Editing a minibinder against a bacterial four-helix bundle protein

The target is a four-helix bundle protein from bacteria: MPPYDITERTFEFAVQIVDLCVRRGERPGAPRRISDQLLKAGTSIGANVEEGQAGQSRADFISKNAIALKEARETAYWLRLLKRTLLVGSSEVETLLAEAEELKRILGAIVCRAKENA

The starting design is a 65-residue minibinder: MMSKKSGYKFLKRLAKRKGLSPEEFEKIFKEVLKKLPKKGGSKNDPKNWDDAFIEFIKLMLKRVR

A model of the two together, with the target as the first chain:
């Protein structure tokens, strides 16, 4: 079960992304480049969520979570690309892609709800 | 799109999650900083923070298995 707290959920996702990218990025060329981009985007989601939680204004909260949403979209893009460039099908990549898509929905709702209350 | 502060915080939390002591974390971090190109004369400011972040993660995971 993924954690219900968005900060914990995005941290756990980031750990899984780290493990995937280091293991699969050993091959030089496009796979390594894709893995490096995925690593940066996937870990940035939670980092921005945490910055938004630490902020002292609603505008900062909205801004940081909107950035996290952008990073979740980029993460999904890289996961789809990684899936297409791997020689072996991976349920791990498919599971992480599904989670990235869910994080997009959650972060979208957070941003939308925060803007409605402004 | 991660700030240096947020990136460092993530690396510390990741290291703890992987079972590194604070001392081991600092040793690896200093090792990564030694390997990377620096801006001008600065010894503590890598040319590309993103490269430092990625290199640290890769080195750390090799160390902890």
């Amino acid at each position: 079960m993924p954690p219900y707290d968005i900060t914990e959920r995005t941290f756990e996702f980031a750990v899984q992304i780290v493990d995937l990218c280091v293991r699969r990025g050993e091959r030089p060329g496009a796979p390594r480049r894709i893995s490096d981009q995925l690593l940066k985007a996937g870990t940035s989601i939670g980092a921005n969520v945490e910055e938004g939680q630490a902020g002292q204004s609603r505008a900062d909260f909205i801004s940081k979570n909107a950035i996290a949403l952008k990073e979740a979209r980029e993460t999904a893009y890289w996961l789809r690309l990684l899936k297409r460039t791997l020689l072996v099908g991976s349920s791990e990549v498919e599971t992480l892609l599904a989670e990235a898509e869910e994080l997009k929905r959650i972060l979208g709702a957070i941003v939308c709800r925060a803007k409605e209350n402004a | 799109m991660m700030s240096k502060k947020s990136g460092y915080k993530f690396l510390k939390r990741l290291a703890k999650r992987k079972g590194l002591s604070p001392e081991e974390f600092e040793k690896i971090f200093k090792e990564v900083l030694k390997k990377l190109p620096k801006k001008g004369g600065s010894k503590n400011d890598p040319k590309n923070w993103d490269d430092a972040f990625i290199e640290f993660i890769k080195l750390m995971l090799k160390r902890v298995r």

The binder lies against the target with its first and third helices. From helix 1, Phe10 and Leu14 cover a nonpolar patch around target Phe11, Ala14 and Val18, while Lys9, Arg13, Arg17 and Lys18 pair with the target's acidic side chains. From helix 3, Phe53, Ile54, Ile57 and Leu61 cover target Val18, Val22, Leu39 and Thr43. Near the binder's N-terminus, Ser3 and Ser6 hydrogen-bond to target Glu51.

All structures and outcomes here are computed, and none has been checked by experiment. Each trial applies its edits together to the best design so far, which I call the parent.

1. With threonine in place of Met2, histidine in place of Asp50 and phenylalanine in place of Ile57, the binder is predicted to perform far worse than the parent. Thr2 gives up methionine's hold around target Ala47, and His50 cannot replace aspartate's salt bridge to target Lys40. Phe57 still touches target Val18 and Leu39, but the pose moves and the serines lose their hydrogen bonds to target Glu51.

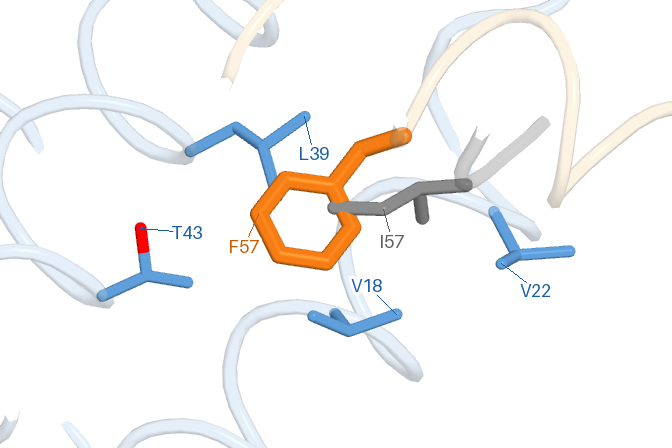
Phenylalanine in place of Ile57 near target Val18, Val22, Leu39 and Thr43, with the old side chain gray, the new one orange and target residues blue. The close-ups each come from a single predicted structure, whose polar contacts are dashed; the discussion ignores those that don't recur across predictions.

2. Should the binder carry arginine in place of Lys9, tyrosine in place of Phe10 and serine in place of Lys18, its predicted affinity falls sharply. The salt bridges from positions 9 and 18 to target Glu50 and Asp19 disappear. In a shifted pose, Tyr10 hydrogen-bonds to the backbone of target Thr43 but leaves target Ala14 and Val18, so its hydroxyl may suit this nonpolar patch poorly.

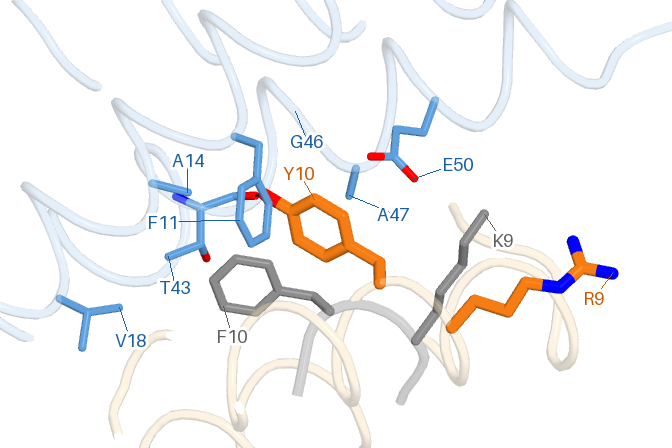
Tyrosine in place of Phe10 and arginine in place of Lys9, with target Phe11, Thr43 and Glu50.

3. Relative to the parent, tyrosine in place of Met1, arginine in place of Ser6 and tyrosine in place of Arg13 make the modelled interaction much weaker. No reliable pose emerges, so there are no new contacts to read. Losing Arg13's charge pairing with target Glu8 and Glu50 is a plausible cause, though Ser6's hydrogen bond to target Glu51 is also at stake.

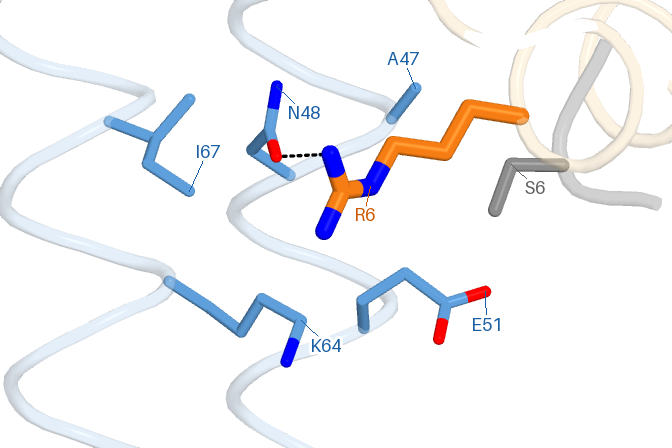
Arginine in place of Ser6, near target Ala47, Asn48 and Glu51.

4. With glutamine in place of Met2, glutamate in place of Lys18 and glycine in place of Lys58, predicted affinity sinks far below the parent's. The binder's placement is again uncertain. The lysines pair with target Asp19 and Asp36 in the parent, so glutamate would set like charges together at the first site, and glycine may also loosen helix 3.

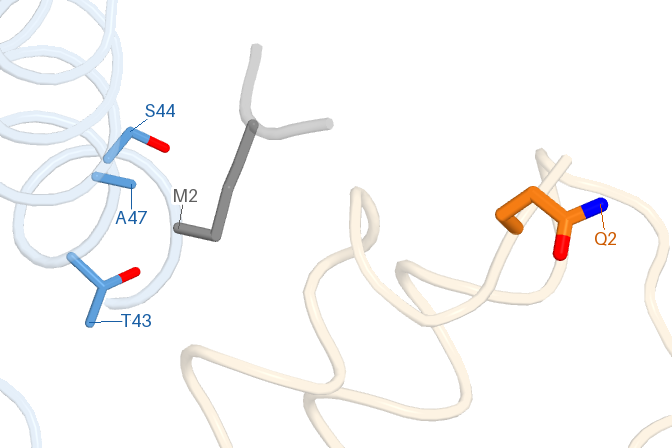
Glutamine in place of Met2, laid onto the parent's pose beside target Thr43, Ser44 and Ala47.

5. The form with phenylalanine in place of Leu14, threonine in place of Ile54 and glutamine in place of Leu61 is expected to perform much worse. Phe14 adds target Val15 and Gln61 hydrogen-bonds to target Asp19, but Thr54 only grazes the surface that isoleucine covered. Both Gln61 and the binder's Phe10 leave target Val18, suggesting that a new hydrogen bond is poor payment for nonpolar contact here.

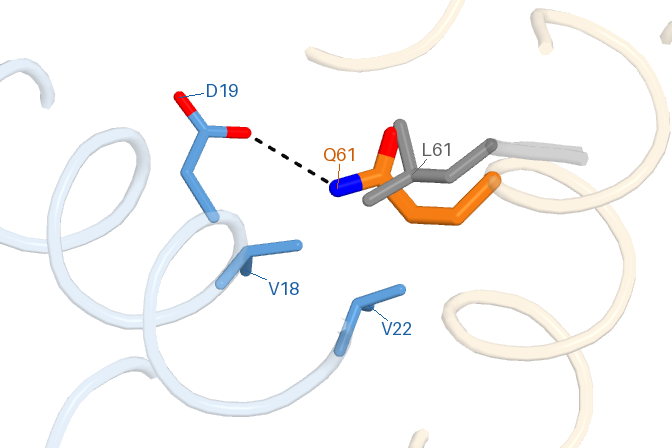
Glutamine in place of Leu61, with target Val18, Asp19 and Val22.

6. Should the binder carry phenylalanine in place of Lys18, asparagine in place of Ile54 and valine in place of Leu61, its predicted affinity rises. Phe18 trades a salt bridge for ring contact with target Val15, Val18 and Asp19. The pose adjusts, Val61 sits against target Val22 and Leu39, and Asn54 retains only target Lys40. The binder's Ser3 also gains a backbone hydrogen bond to target Glu51. Better nonpolar coverage may explain the gain, though no edit is isolated. This variant becomes the parent.

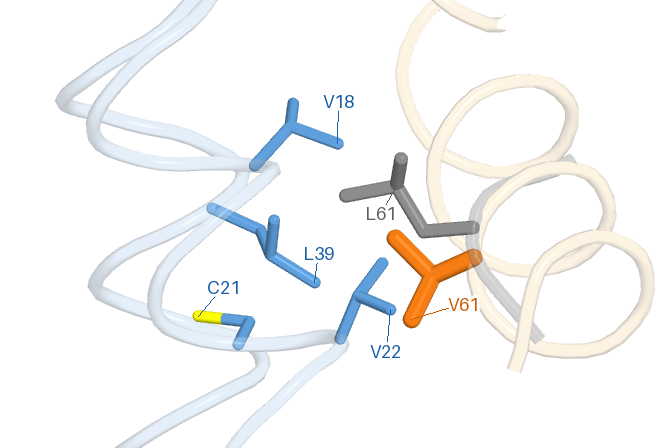
Valine in place of Leu61, with the old binder laid onto the new pose, near target Val18, Val22 and Leu39.

7. Glutamine in place of Leu14, tyrosine in place of Arg17 and leucine in place of Phe18 make the predicted interaction far weaker. The model finds no dependable pose. In the parent, all these positions meet target Val15, and Arg17 pairs with target Glu12. Putting a polar amide into that nonpolar cluster while removing the neighboring charge is a likely problem.

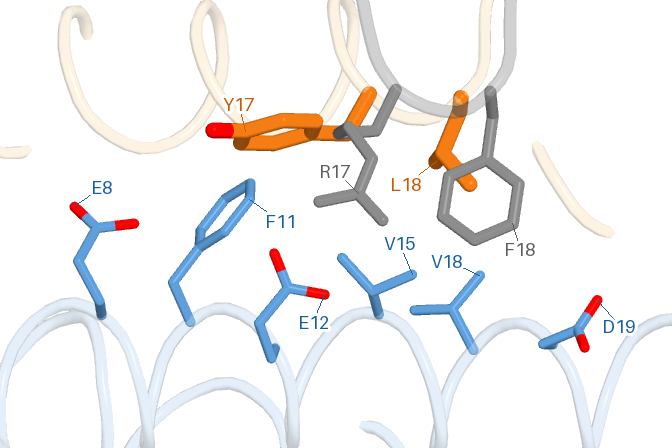
Leucine in place of Phe18 and tyrosine in place of Arg17, laid onto the parent's pose near target Glu12, Val15 and Val18.

8. With isoleucine in place of Phe53, aspartate in place of Asn54 and lysine in place of Arg65, predicted affinity stays about level. Ile53 loses the ring's contact with target Thr43 and Ala47, while Asp54 stays against target Lys40. Lys65 rests on target Val22 and Gly25 without arginine's hydrogen bonds to the target backbone. These contacts appear dispensable, or are offset elsewhere. The parent is kept.

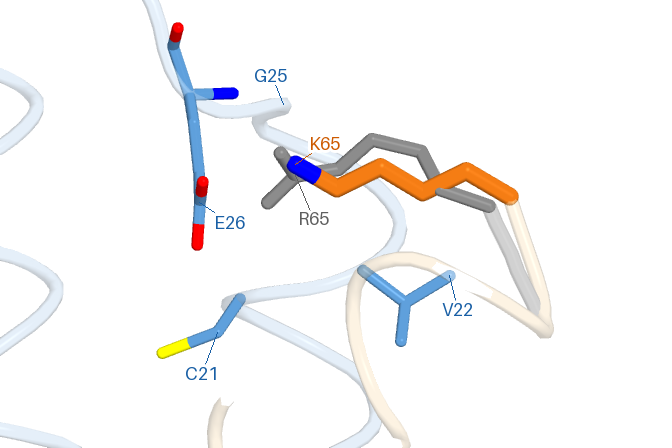
Lysine in place of Arg65, near target Cys21, Val22 and Gly25.

9. The form with tryptophan in place of Met2, tryptophan in place of Val61 and tyrosine in place of Arg65 performs far worse in the prediction. Trp2 finds no lasting partner, Trp61 keeps target Val22 but loses target Leu39, and Tyr65 lacks arginine's hydrogen bonds. The indole at 61 may be too bulky for the spot that valine occupies.

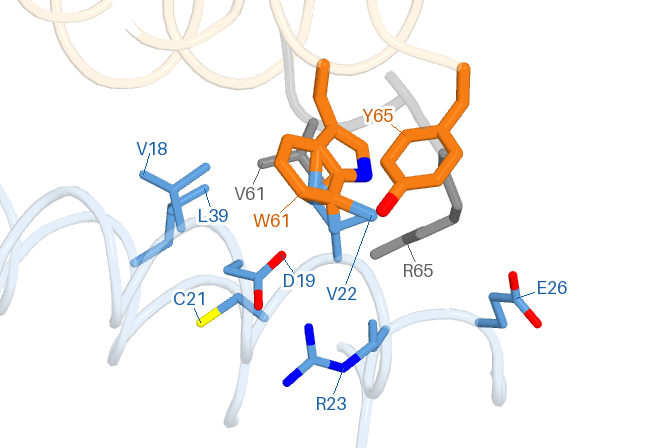
Tryptophan in place of Val61 and tyrosine in place of Arg65, near target Cys21, Val22 and Leu39.

10. Should the binder carry leucine in place of Met2, valine in place of Ser6 and histidine in place of Phe53, its affinity is expected to rise. Leu2 extends from target Ala47 to Asn48 and Glu51, and Val6 lies against target Glu50 as well as Glu51. His53 keeps a ring on target Thr43 and adds a hydrogen bond that phenylalanine cannot make. The backbone of the binder's Gly7 now bonds to target Glu51 too, suggesting a better-seated N-terminus. These edits carry forward together as the new parent.

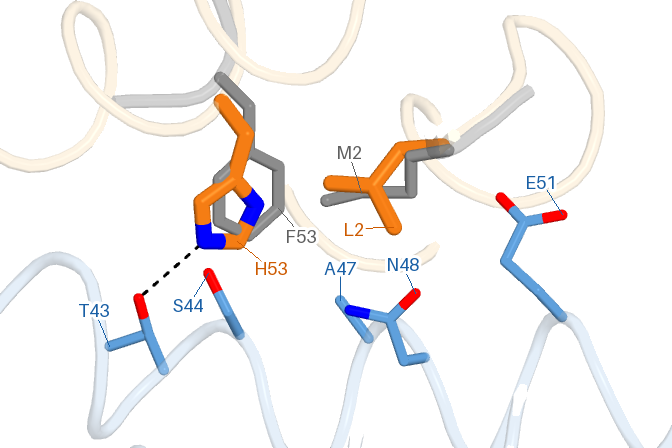
Histidine in place of Phe53 and leucine in place of Met2, with target Thr43, Ala47, Asn48 and Glu51.

11. Alanine in place of Lys58, leucine in place of Met60 and glutamine in place of Arg65 leave the modelled interaction neither stronger nor weaker. Ala58 no longer reaches target Asp36, Leu60 just brushes target Val18, and Gln65 swaps a hydrogen bond to target Cys21 for contact with target Val22. These positions seem to contribute little, and the parent stands.

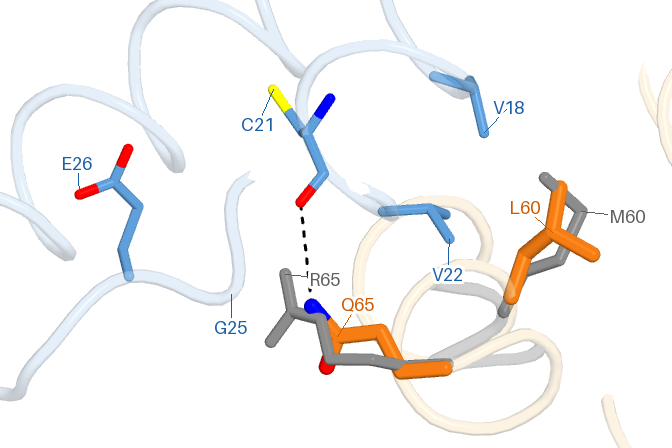
Glutamine in place of Arg65 and leucine in place of Met60, near target Val18, Cys21 and Val22.

12. With threonine in place of Ser3, lysine in place of Arg17 and valine in place of Arg65, predicted affinity drops below the parent's. Thr3 loses serine's side-chain and backbone hydrogen bonds to target Glu51, despite keeping a hydroxyl. Lys17 holds target Val15 but loses Phe11 and Glu12, and Val65 hardly reaches the target. Since trial 11 tolerates losing Arg65, the other edits are likelier causes.

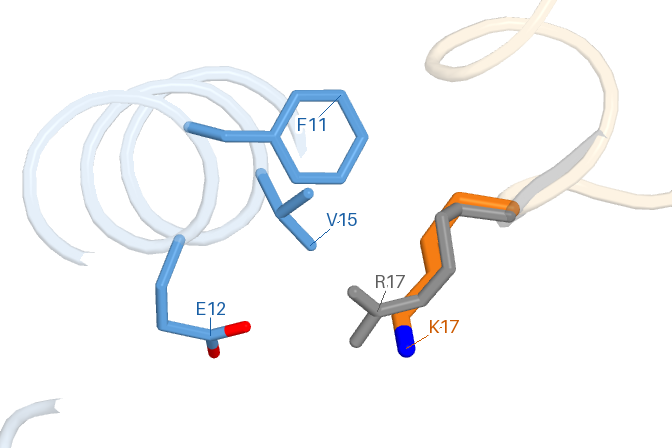
Lysine in place of Arg17, with target Phe11, Glu12 and Val15.

13. The form with isoleucine in place of Arg13, isoleucine in place of Arg17 and tyrosine in place of Ile57 is predicted to perform far worse. No trustworthy pose results. Isoleucines cannot supply the arginines' salt bridges to target Glu8, Glu12 and Glu50, and tyrosine may crowd the site by target Leu39 and Thr43.

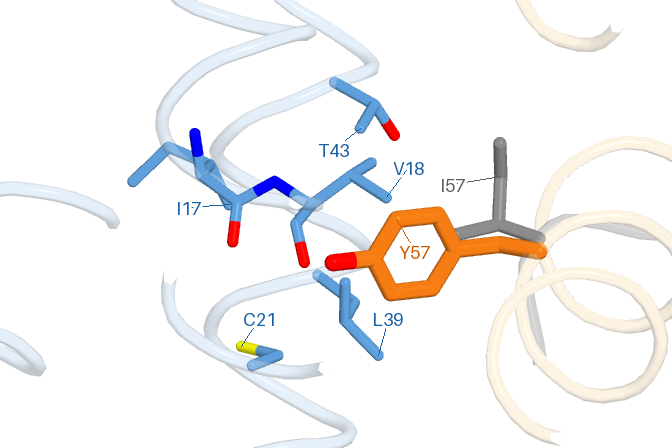
Tyrosine in place of Ile57, laid onto the parent's pose near target Val18, Leu39 and Thr43.

14. Should the binder carry tyrosine in place of Ser3, isoleucine in place of Val6 and methionine in place of Arg65, its predicted affinity falls. Ile6 reaches on to target Ala54, and Met65 settles on target Val22. But Tyr3 loses the bonds to target Glu51 and the binder's Leu2 comes away, suggesting that the N-terminal loop has lost its anchor.

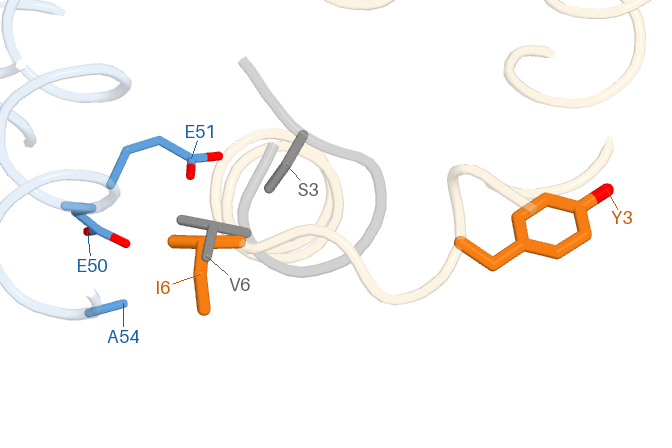
Isoleucine in place of Val6 and tyrosine in place of Ser3, with target Glu50, Glu51 and Ala54.

15. Tyrosine in place of Val6, isoleucine in place of Phe18 and tyrosine in place of Asn54 leave the predicted interaction about as strong as the parent's. Tyr6 trades target Glu50 for Ala54. Ile18 keeps only target Val18, while Tyr54 adds target Asp36 to Lys40. Gains and losses may cancel, and the parent stays.

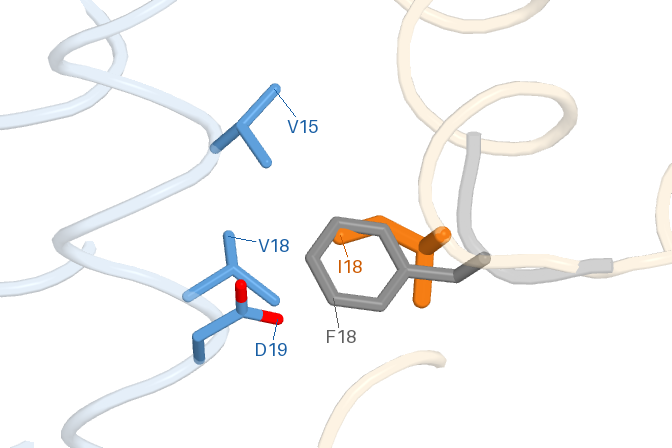
Isoleucine in place of Phe18, with target Val15, Val18 and Asp19.

16. With lysine in place of Arg13, glutamine in place of Arg17 and tyrosine in place of Phe18, affinity is expected to stay level. Lys13 loses target Glu8 but retains Phe11 and the salt bridge to Glu50, and Gln17 touches only target Val15. Tyr18 stays on target Val18 and hydrogen-bonds to Asp19 and the Val15 backbone, perhaps compensating. Arg17's salt bridge is thus not essential in this combination. The parent is retained.

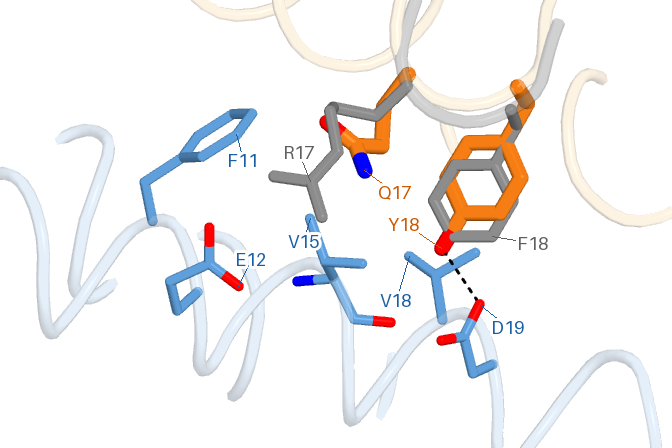
Tyrosine in place of Phe18 and glutamine in place of Arg17, near target Glu12, Val15, Val18 and Asp19.

17. The form with glutamate in place of Ser3, leucine in place of Val6 and methionine in place of Phe18 performs worse in the model. Glu3 makes no lasting contact, plausibly repelled by target Glu51, and the binder's Leu2 detaches again. Leu6 shifts toward target Ala54 and Met18 keeps only target Val18. Those last changes resemble the ones tolerated in trial 15, which points to position 3.

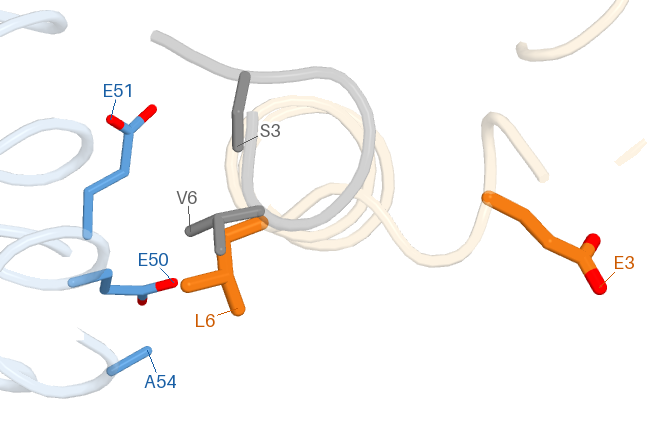
Leucine in place of Val6 and glutamate in place of Ser3, with target Glu50, Glu51 and Ala54.

18. Should the binder carry glycine in place of Ser3, lysine in place of Arg17 and isoleucine in place of Val61, its predicted affinity falls. Lys17 keeps the salt bridge to target Glu12 this time, and Ile61 exchanges target Val22 for Val18 while holding Leu39. Gly3 loses target Glu51, and the binder's Leu2 lets go as well. Every Ser3 replacement accompanies a decline, although none is tested alone.

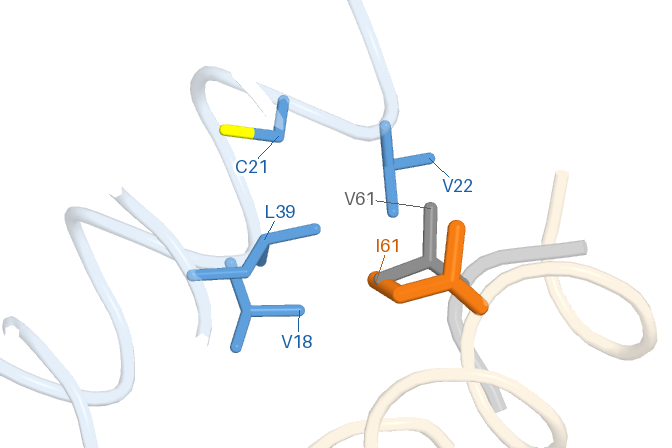
Isoleucine in place of Val61, with target Val18, Val22 and Leu39.

The best design overall comes from trial 10 and includes the edits of trial 6. Its interface is confidently modelled, and it is predicted to bind better than the start.

Its sequence is: MLSKKVGYKFLKRLAKRFGLSPEEFEKIFKEVLKKLPKKGGSKNDPKNWDDAHNEFIKLMVKRVR

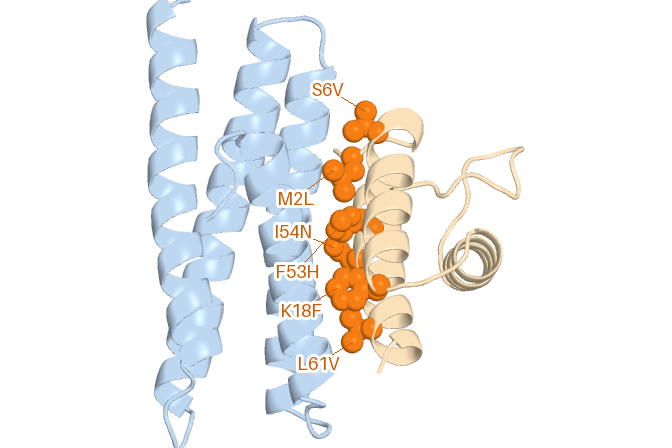
The whole final complex, with the target pale blue, the binder pale orange and side chains that differ from the start as orange spheres.

Although edits always come in groups, the predictions favor a consistent pattern. The target's nonpolar surface around Phe11, Val15, Val18, Val22 and Leu39 is best covered by binder Phe10, Leu14, Ile57 and a compact Val61, with phenylalanine at 18, where tyrosine or isoleucine can also be accommodated. Target Glu51 favors hydrogen bonds from binder Ser3, with Leu2 and Val6 lying alongside. Target Glu50 favors a positive side chain at binder position 13, and histidine at 53 suits target Thr43. Binder Arg17 complements target Glu12 but is more negotiable, as are positions 54, 58, 60 and 65.

The predictions argue against replacing binder Ser3, removing the charge at 13, placing acids opposite the target's acids, putting polar side chains at 14 or 61, or adding bulky rings at 57 or 61.